Scientist: The target is a DUF2190 family protein from Eubacteriales: MNYNQIGDVTATFRTSGNVLVGDLVSLKENSTVQSAAADEEIIGVCVSKNGIYAGVQVRGGVTVACADSALKVGYRQLKAAADNKIALGTAGAYHLVVSVDTAAETAMVLL

The starting minibinder is: SNAVERFMRVTVTHENPSLNRTYQFPLIRPGMTFEELFRLHGTTRAEFESDARRYYRNRGYGSVTIRYEERRQ

Folding the sequences together gives this model.
Amino acid sequence: MNYNQIGDVTATFRTSGNVLVGDLVSLKENSTVQSAAADEEIIGVCVSKNGIYAGVQVRGGVTVACADSALKVGYRQLKAAADNKIALGTAGAYHLVVSVDTAAETAMVLL
Amino acid sequence: SNAVERFMRVTVTHENPSLNRTYQFPLIRPGMTFEELFRLHGTTRAEFESDARRYYRNRGYGSVTIRYEERRQ
């Protein structure tokens, strides 16, 4: 848990495949996450591992790499892209994009 | 600038660029080292690298280069 961020929520999931700390994750099946593939819905970020279980931050702010140079602040529909990045989607959940750093190619988003 | 957000960027590079992965980990305290950051996440640099190399090995992709850099906003 990041103690500098209020509102973080972390839950424990089983993993399918090799999920790394820092991976954007999607749901594979009941209570099971996988590293998010391109176009998948982002449910959180893996913040810890213990065996086949991952601690996944499902609420709160995260800084993630961004595939879209056109990403703007505000509520945006987001999806996973290749390379553990976020991209603009045309469906799915809205996330508040709090800041975009064009030089770093990152964004801070609320899950 | 008075507000500097710092993060550790980890780049895992494969000869096939479509298999590259990147990670961003905020450095949440002044002077926080990369080792402290991995410990905050319940792991170590060595464990993270082992997991990353296993990811690629399990898929039959071969070796990767792992680089670390501090980035600022």

Where do they meet?

Colleague: The binder's second strand lies against target G22, D23, T63, N84 and T106, and its first strand reaches target A104. Its helices cover target N18, L20, V21, V47 and K49. All structures and binding effects here are computational inferences, not observations. Each round mutates the binder, and is compared with the parent, the best design so far.

Scientist: What happens to affinity when F48L is introduced?

Colleague: Predicted affinity falls sharply. Binder F48, in the second helix, rests against target L20. With leucine, the complex cannot be placed with confidence. The smaller side chain may leave a gap at the interface or within the binder.

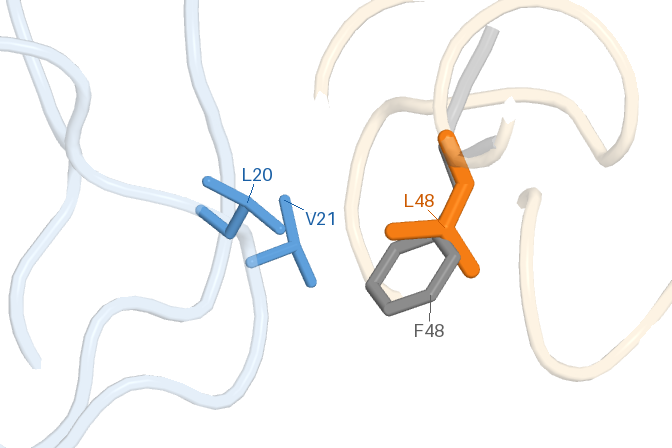
F48L laid onto the parent's pose near target L20 and V21, with the old side chain gray, the new one orange and target residues blue. Dashes in these pictures mark polar contacts in a single prediction; the description keeps to bonds found in a majority of the models.

Scientist: Does R54Q strengthen or weaken the complex?

Colleague: Neither, in the prediction. Binder R54, on the same helix, hydrogen-bonds to target N18 but sits near the like charge of target K49. Glutamine removes that charge and only grazes N18, so the loss and the relief may cancel. The parent stays.

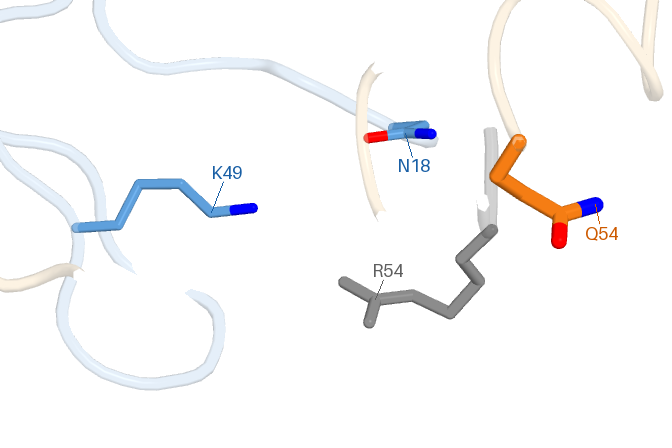
R54Q with target N18 and K49.

Scientist: If F25L were made, would binding suffer?

Colleague: Yes, it is expected to. Binder F25, in the second strand, covers target V21 and G22, and the leucine variant has no reliable pose. Glycine leaves backbone exposed, which a flat ring probably covers better than a branched chain.

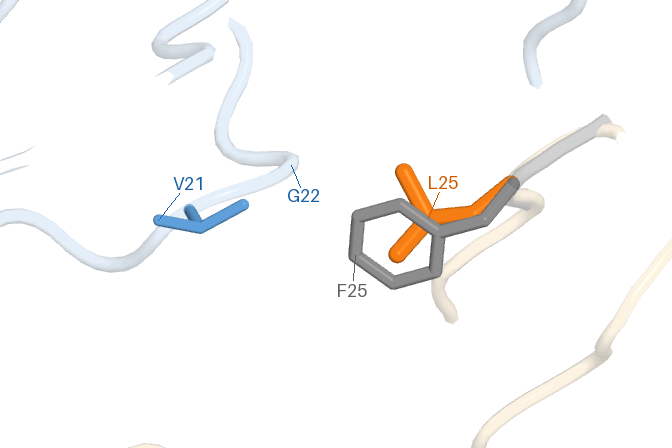
F25L with target V21 and G22.

Scientist: What verdict would you give Q24I?

Colleague: Very favourable; predicted binding goes up a great deal. Binder Q24, in the second strand, touches target T63 and T106. Isoleucine keeps both and adds target V64 and A65, while binder T22 gains contact with A65 and binder Q73 hydrogen-bonds to T106. Isoleucine favours strands and plausibly suits the nonpolar parts of this patch. Q24I becomes the parent.

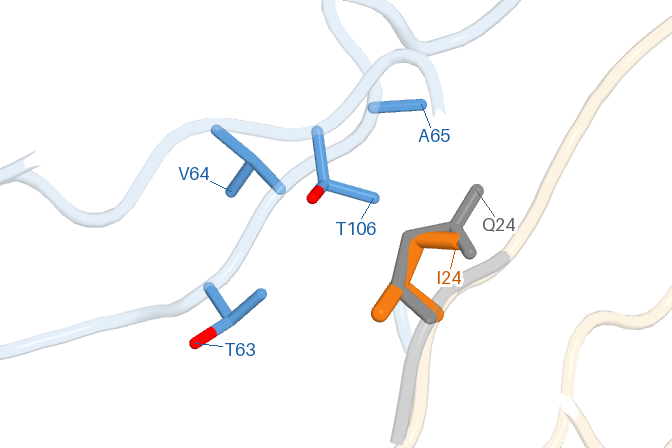
Q24I with target T63, V64, A65 and T106.

Scientist: Does R21T lose or gain affinity relative to that parent?

Colleague: It loses much of its predicted affinity. Binder R21, also in the second strand, forms a salt bridge with target D23, hydrogen-bonds to the backbone of target A82 and lies against target D83 and N84. Threonine has neither the charge nor the reach, and the pose becomes uncertain.

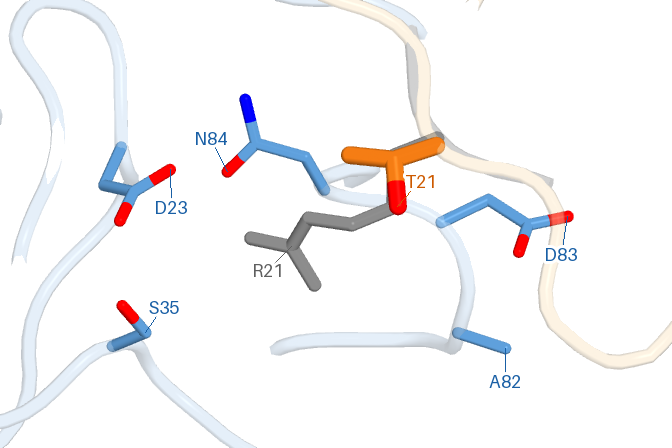
R21T with target D23, A82, D83 and N84.

Scientist: Say what Y55V does to the interaction.

Colleague: It loosens the modelled interaction. Binder Y55, in the second helix, leans on target L20, whereas valine touches target N18. Binder F48 also loses L20, and binder D51 loses its backbone hydrogen bond to N18. Reduced cover of L20 seems to outweigh a new hydrogen bond from binder R21 to target N84.

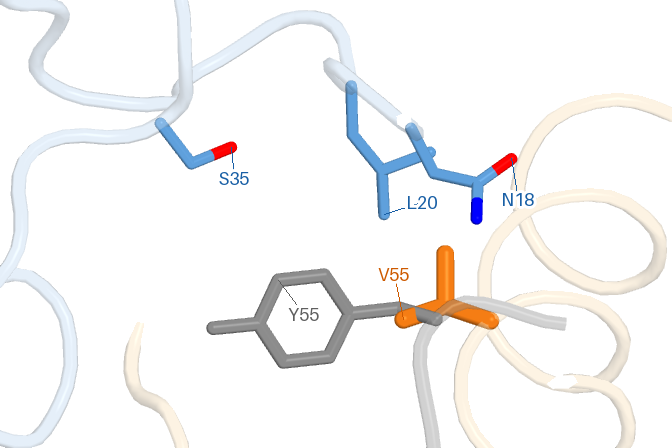
Y55V with target N18 and L20.

Scientist: What happens to affinity with R21E?

Colleague: Computed affinity drops steeply, and no dependable pose emerges. Glutamate removes the salt bridge and would put a negative charge near target D23 and D83, where repulsion is likely.

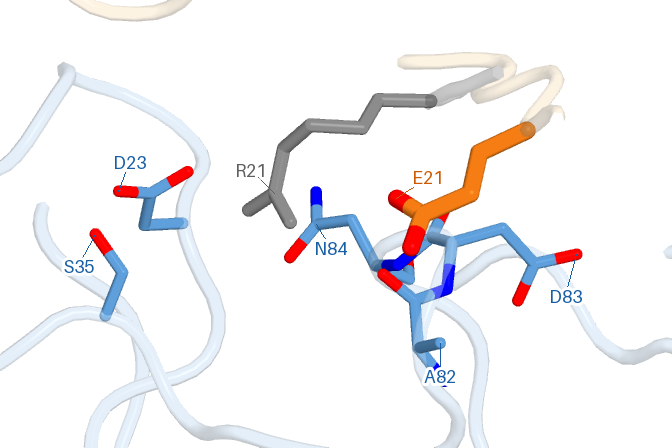
R21E laid onto the parent's pose near target D23, A82, D83 and N84.

Scientist: Does R21Q strengthen or weaken the complex?

Colleague: It is predicted to weaken it greatly, again leaving the pose in doubt. Glutamine is fairly long and donates hydrogen bonds, but cannot form a salt bridge with target D23. A neutral polar group apparently isn't enough.

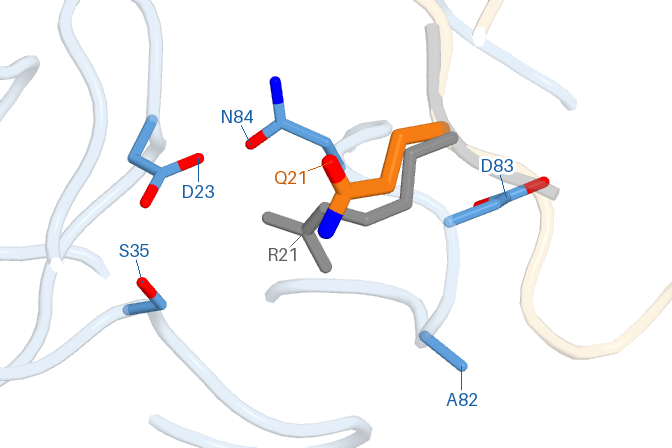
R21Q laid onto the parent's pose near target D23, A82, D83 and N84.

Scientist: Would binding suffer with R21D?

Colleague: Yes, severely, according to the prediction, and the binder's placement is unclear. Aspartate is short and acidic, so it can replace neither arginine's pairing with target D23 nor its donation to the backbone of target A82.

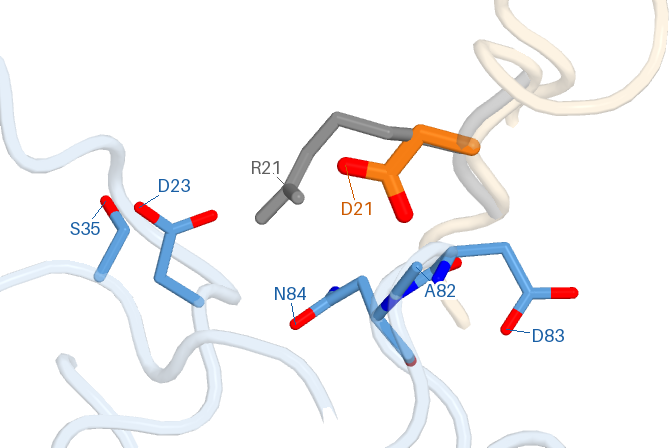
R21D laid onto the parent's pose near target D23, A82, D83 and N84.

Scientist: What is your verdict on T43F?

Colleague: Very unfavourable; predicted binding goes far down. Binder T43, in a loop, only brushes target V21. Phenylalanine makes fuller contact, and binder Y55 gains target N18, but binder D51 loses target L20. These shifts don't explain so large a drop; the ring may disturb the loop.

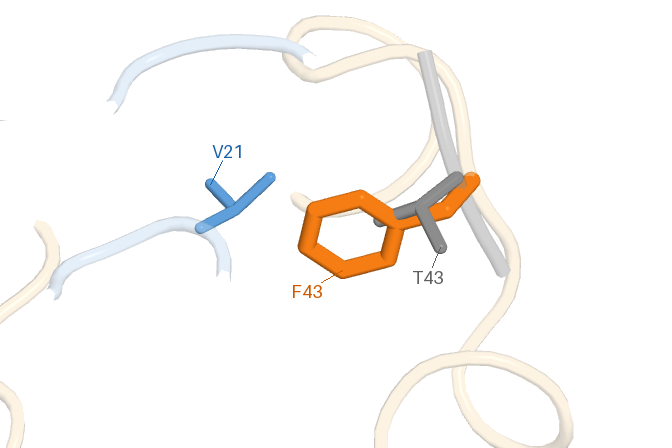
T43F with target V21.

Scientist: Does the Y23F variant lose or gain affinity?

Colleague: Neither gain nor loss is predicted. Binder Y23, in the second strand, contacts target L20, G22, D23 and N84, and hydrogen-bonds to D23. Phenylalanine keeps the ring contacts without that bond, though binder R21 slips off N84 and binder F48 off L20. The hydroxyl looks dispensable. The parent keeps tyrosine.

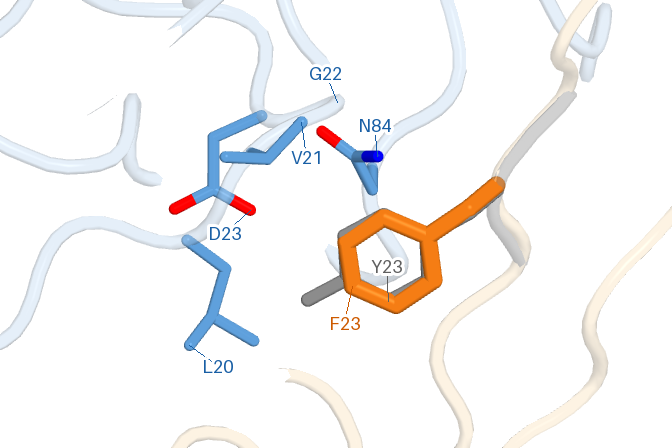
Y23F with target L20, G22, D23 and N84.

Scientist: What does H41Q do to the interaction?

Colleague: It loosens it considerably in the prediction. Binder H41, in the first helix, sits against target V21 and hydrogen-bonds to the backbone of target V47. Glutamine keeps V21 and touches target M1 but misses that bond, and binder R21 loses target N84. The rigid ring may aim the hydrogen bond better than a flexible amide can.

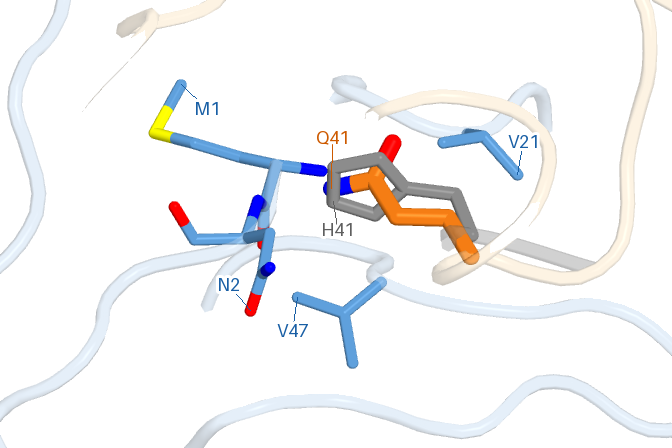
H41Q with target M1, V21 and V47.

Scientist: What happens to affinity when N20K goes in?

Colleague: Predicted affinity holds steady. Binder N20, in a loop, scarcely meets target D83. Lysine forms a salt bridge with it, and binder R21 and T22 gain hydrogen bonds to it, though R21 no longer lies against it. Lysine also approaches the positive target K85, which may offset the gains. The mutation isn't kept.

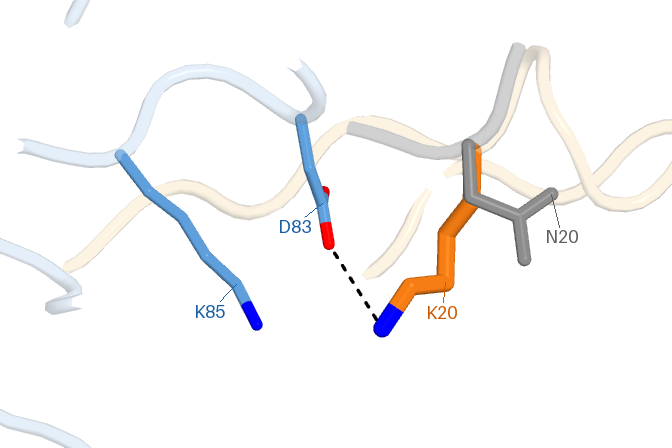
N20K with target D83 and K85.

Scientist: Does R21Y strengthen or weaken the complex?

Colleague: It weakens the modelled complex greatly, and no trustworthy pose remains. Tyrosine offers bulk and a hydroxyl but no charge for target D23. Like the other replacements, it suggests that arginine's positive charge, perhaps together with its shape, is what matters.

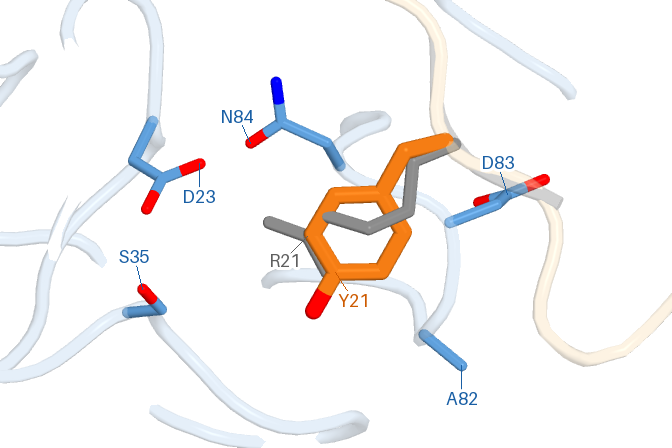
R21Y laid onto the parent's pose near target D23, A82, D83 and N84.

Scientist: If A52L were made, would binding suffer?

Colleague: No, binding is expected to improve. Binder A52, in the second helix, hardly reaches target L20. Leucine settles against it, while binder Y23 gives up its own contact there. A larger, helix-friendly hydrophobic side chain probably buries L20 more effectively. A52L joins Q24I in the parent.

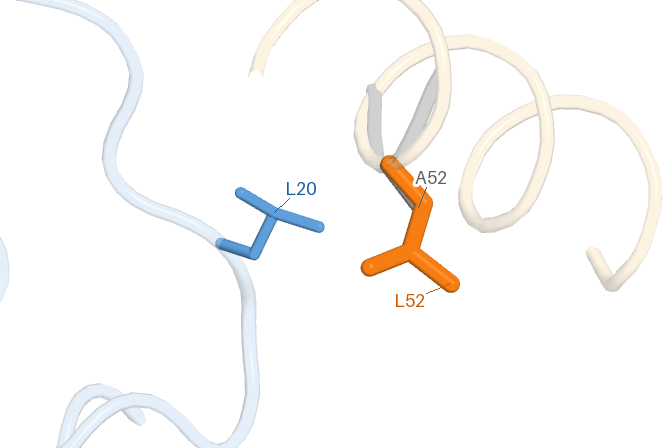
A52L with target L20.

Scientist: What verdict would you give H41Q on this parent?

Colleague: Very unfavourable; computed binding drops a long way. Glutamine again keeps target V21 but loses the hydrogen bond to the backbone of target V47. The same loss on both parents supports a real role for that bond in the modelled complex.

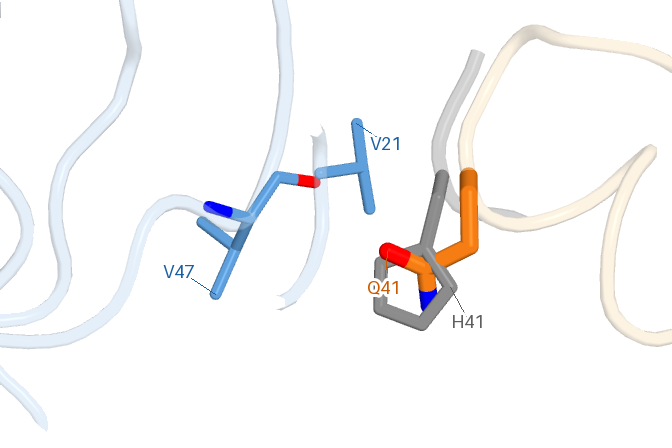
H41Q with target V21 and V47.

Scientist: Does R9E lose or gain affinity?

Colleague: It loses heavily in predicted affinity. Binder R9, in the first strand, hydrogen-bonds to the backbone of target A104. Glutamate makes no lasting contact and may be repelled by nearby target E105. Binder F7 shifts from target A104 and T106 to T63, and binder R21 leaves target D83. New contacts from binder Y23 to target N84 and binder R71 to A104 apparently don't compensate.

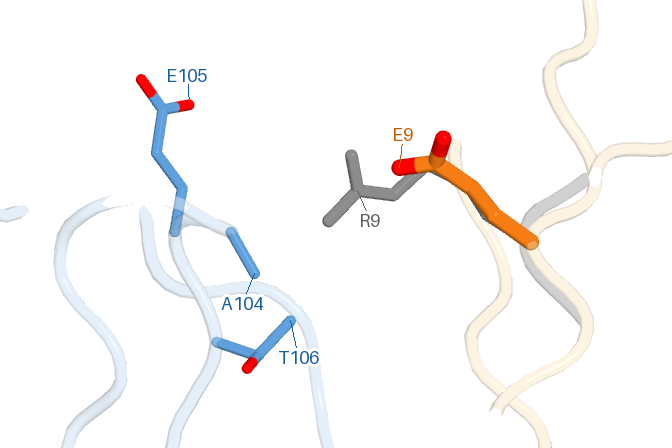
R9E with target A104, E105 and T106.

Scientist: Say what I24H does to the interaction.

Colleague: It loosens the predicted interaction greatly. Histidine keeps target T63 and T106 but loses isoleucine's contacts with target V64 and A65. Binder F7 again trades target A104 and T106 for T63, and binder R9 loses its bond to A104. Like the original glutamine, histidine seems too polar or poorly shaped for this patch.

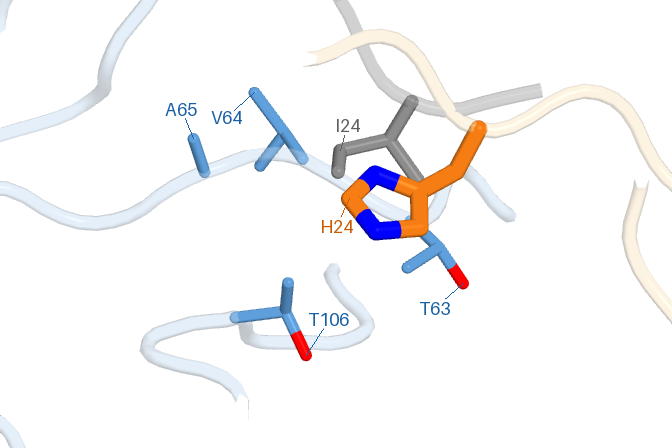
I24H with target T63, V64, A65 and T106.

Scientist: Which design comes out best overall?

Colleague: Q24I/A52L, which is predicted to bind far better than the start and has a confidently modelled interface. Its sequence is: SNAVERFMRVTVTHENPSLNRTYIFPLIRPGMTFEELFRLHGTTRAEFESDLRRYYRNRGYGSVTIRYEERRQ

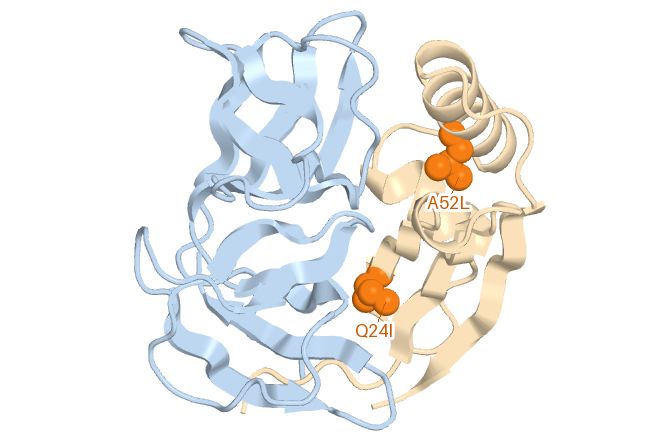
The whole final complex, with the target pale blue, the binder pale orange and the side chains changed by Q24I/A52L as orange spheres.

Scientist: So what does this target want from a binder?

Colleague: The predictions favour a strand with arginine at binder position 21 to pair with target D23, an aromatic ring at 23, isoleucine at 24 against target T63, V64, A65 and T106, and phenylalanine at 25 over target V21 and G22. On the helices, they favour large hydrophobic side chains around target L20, namely binder F48, L52 and Y55. They also favour binder H41 and R9 as hydrogen-bond partners for the backbone of target V47 and A104.

They argue against neutral or acidic residues at binder position 21, glutamate at 9, polar residues at 24, glutamine at 41, a bulky ring at 43, and smaller side chains at 25, 48 or 55. Binder positions 20 and 54 and the hydroxyl of Y23 look more forgiving, and an added salt bridge does not by itself guarantee better predicted binding.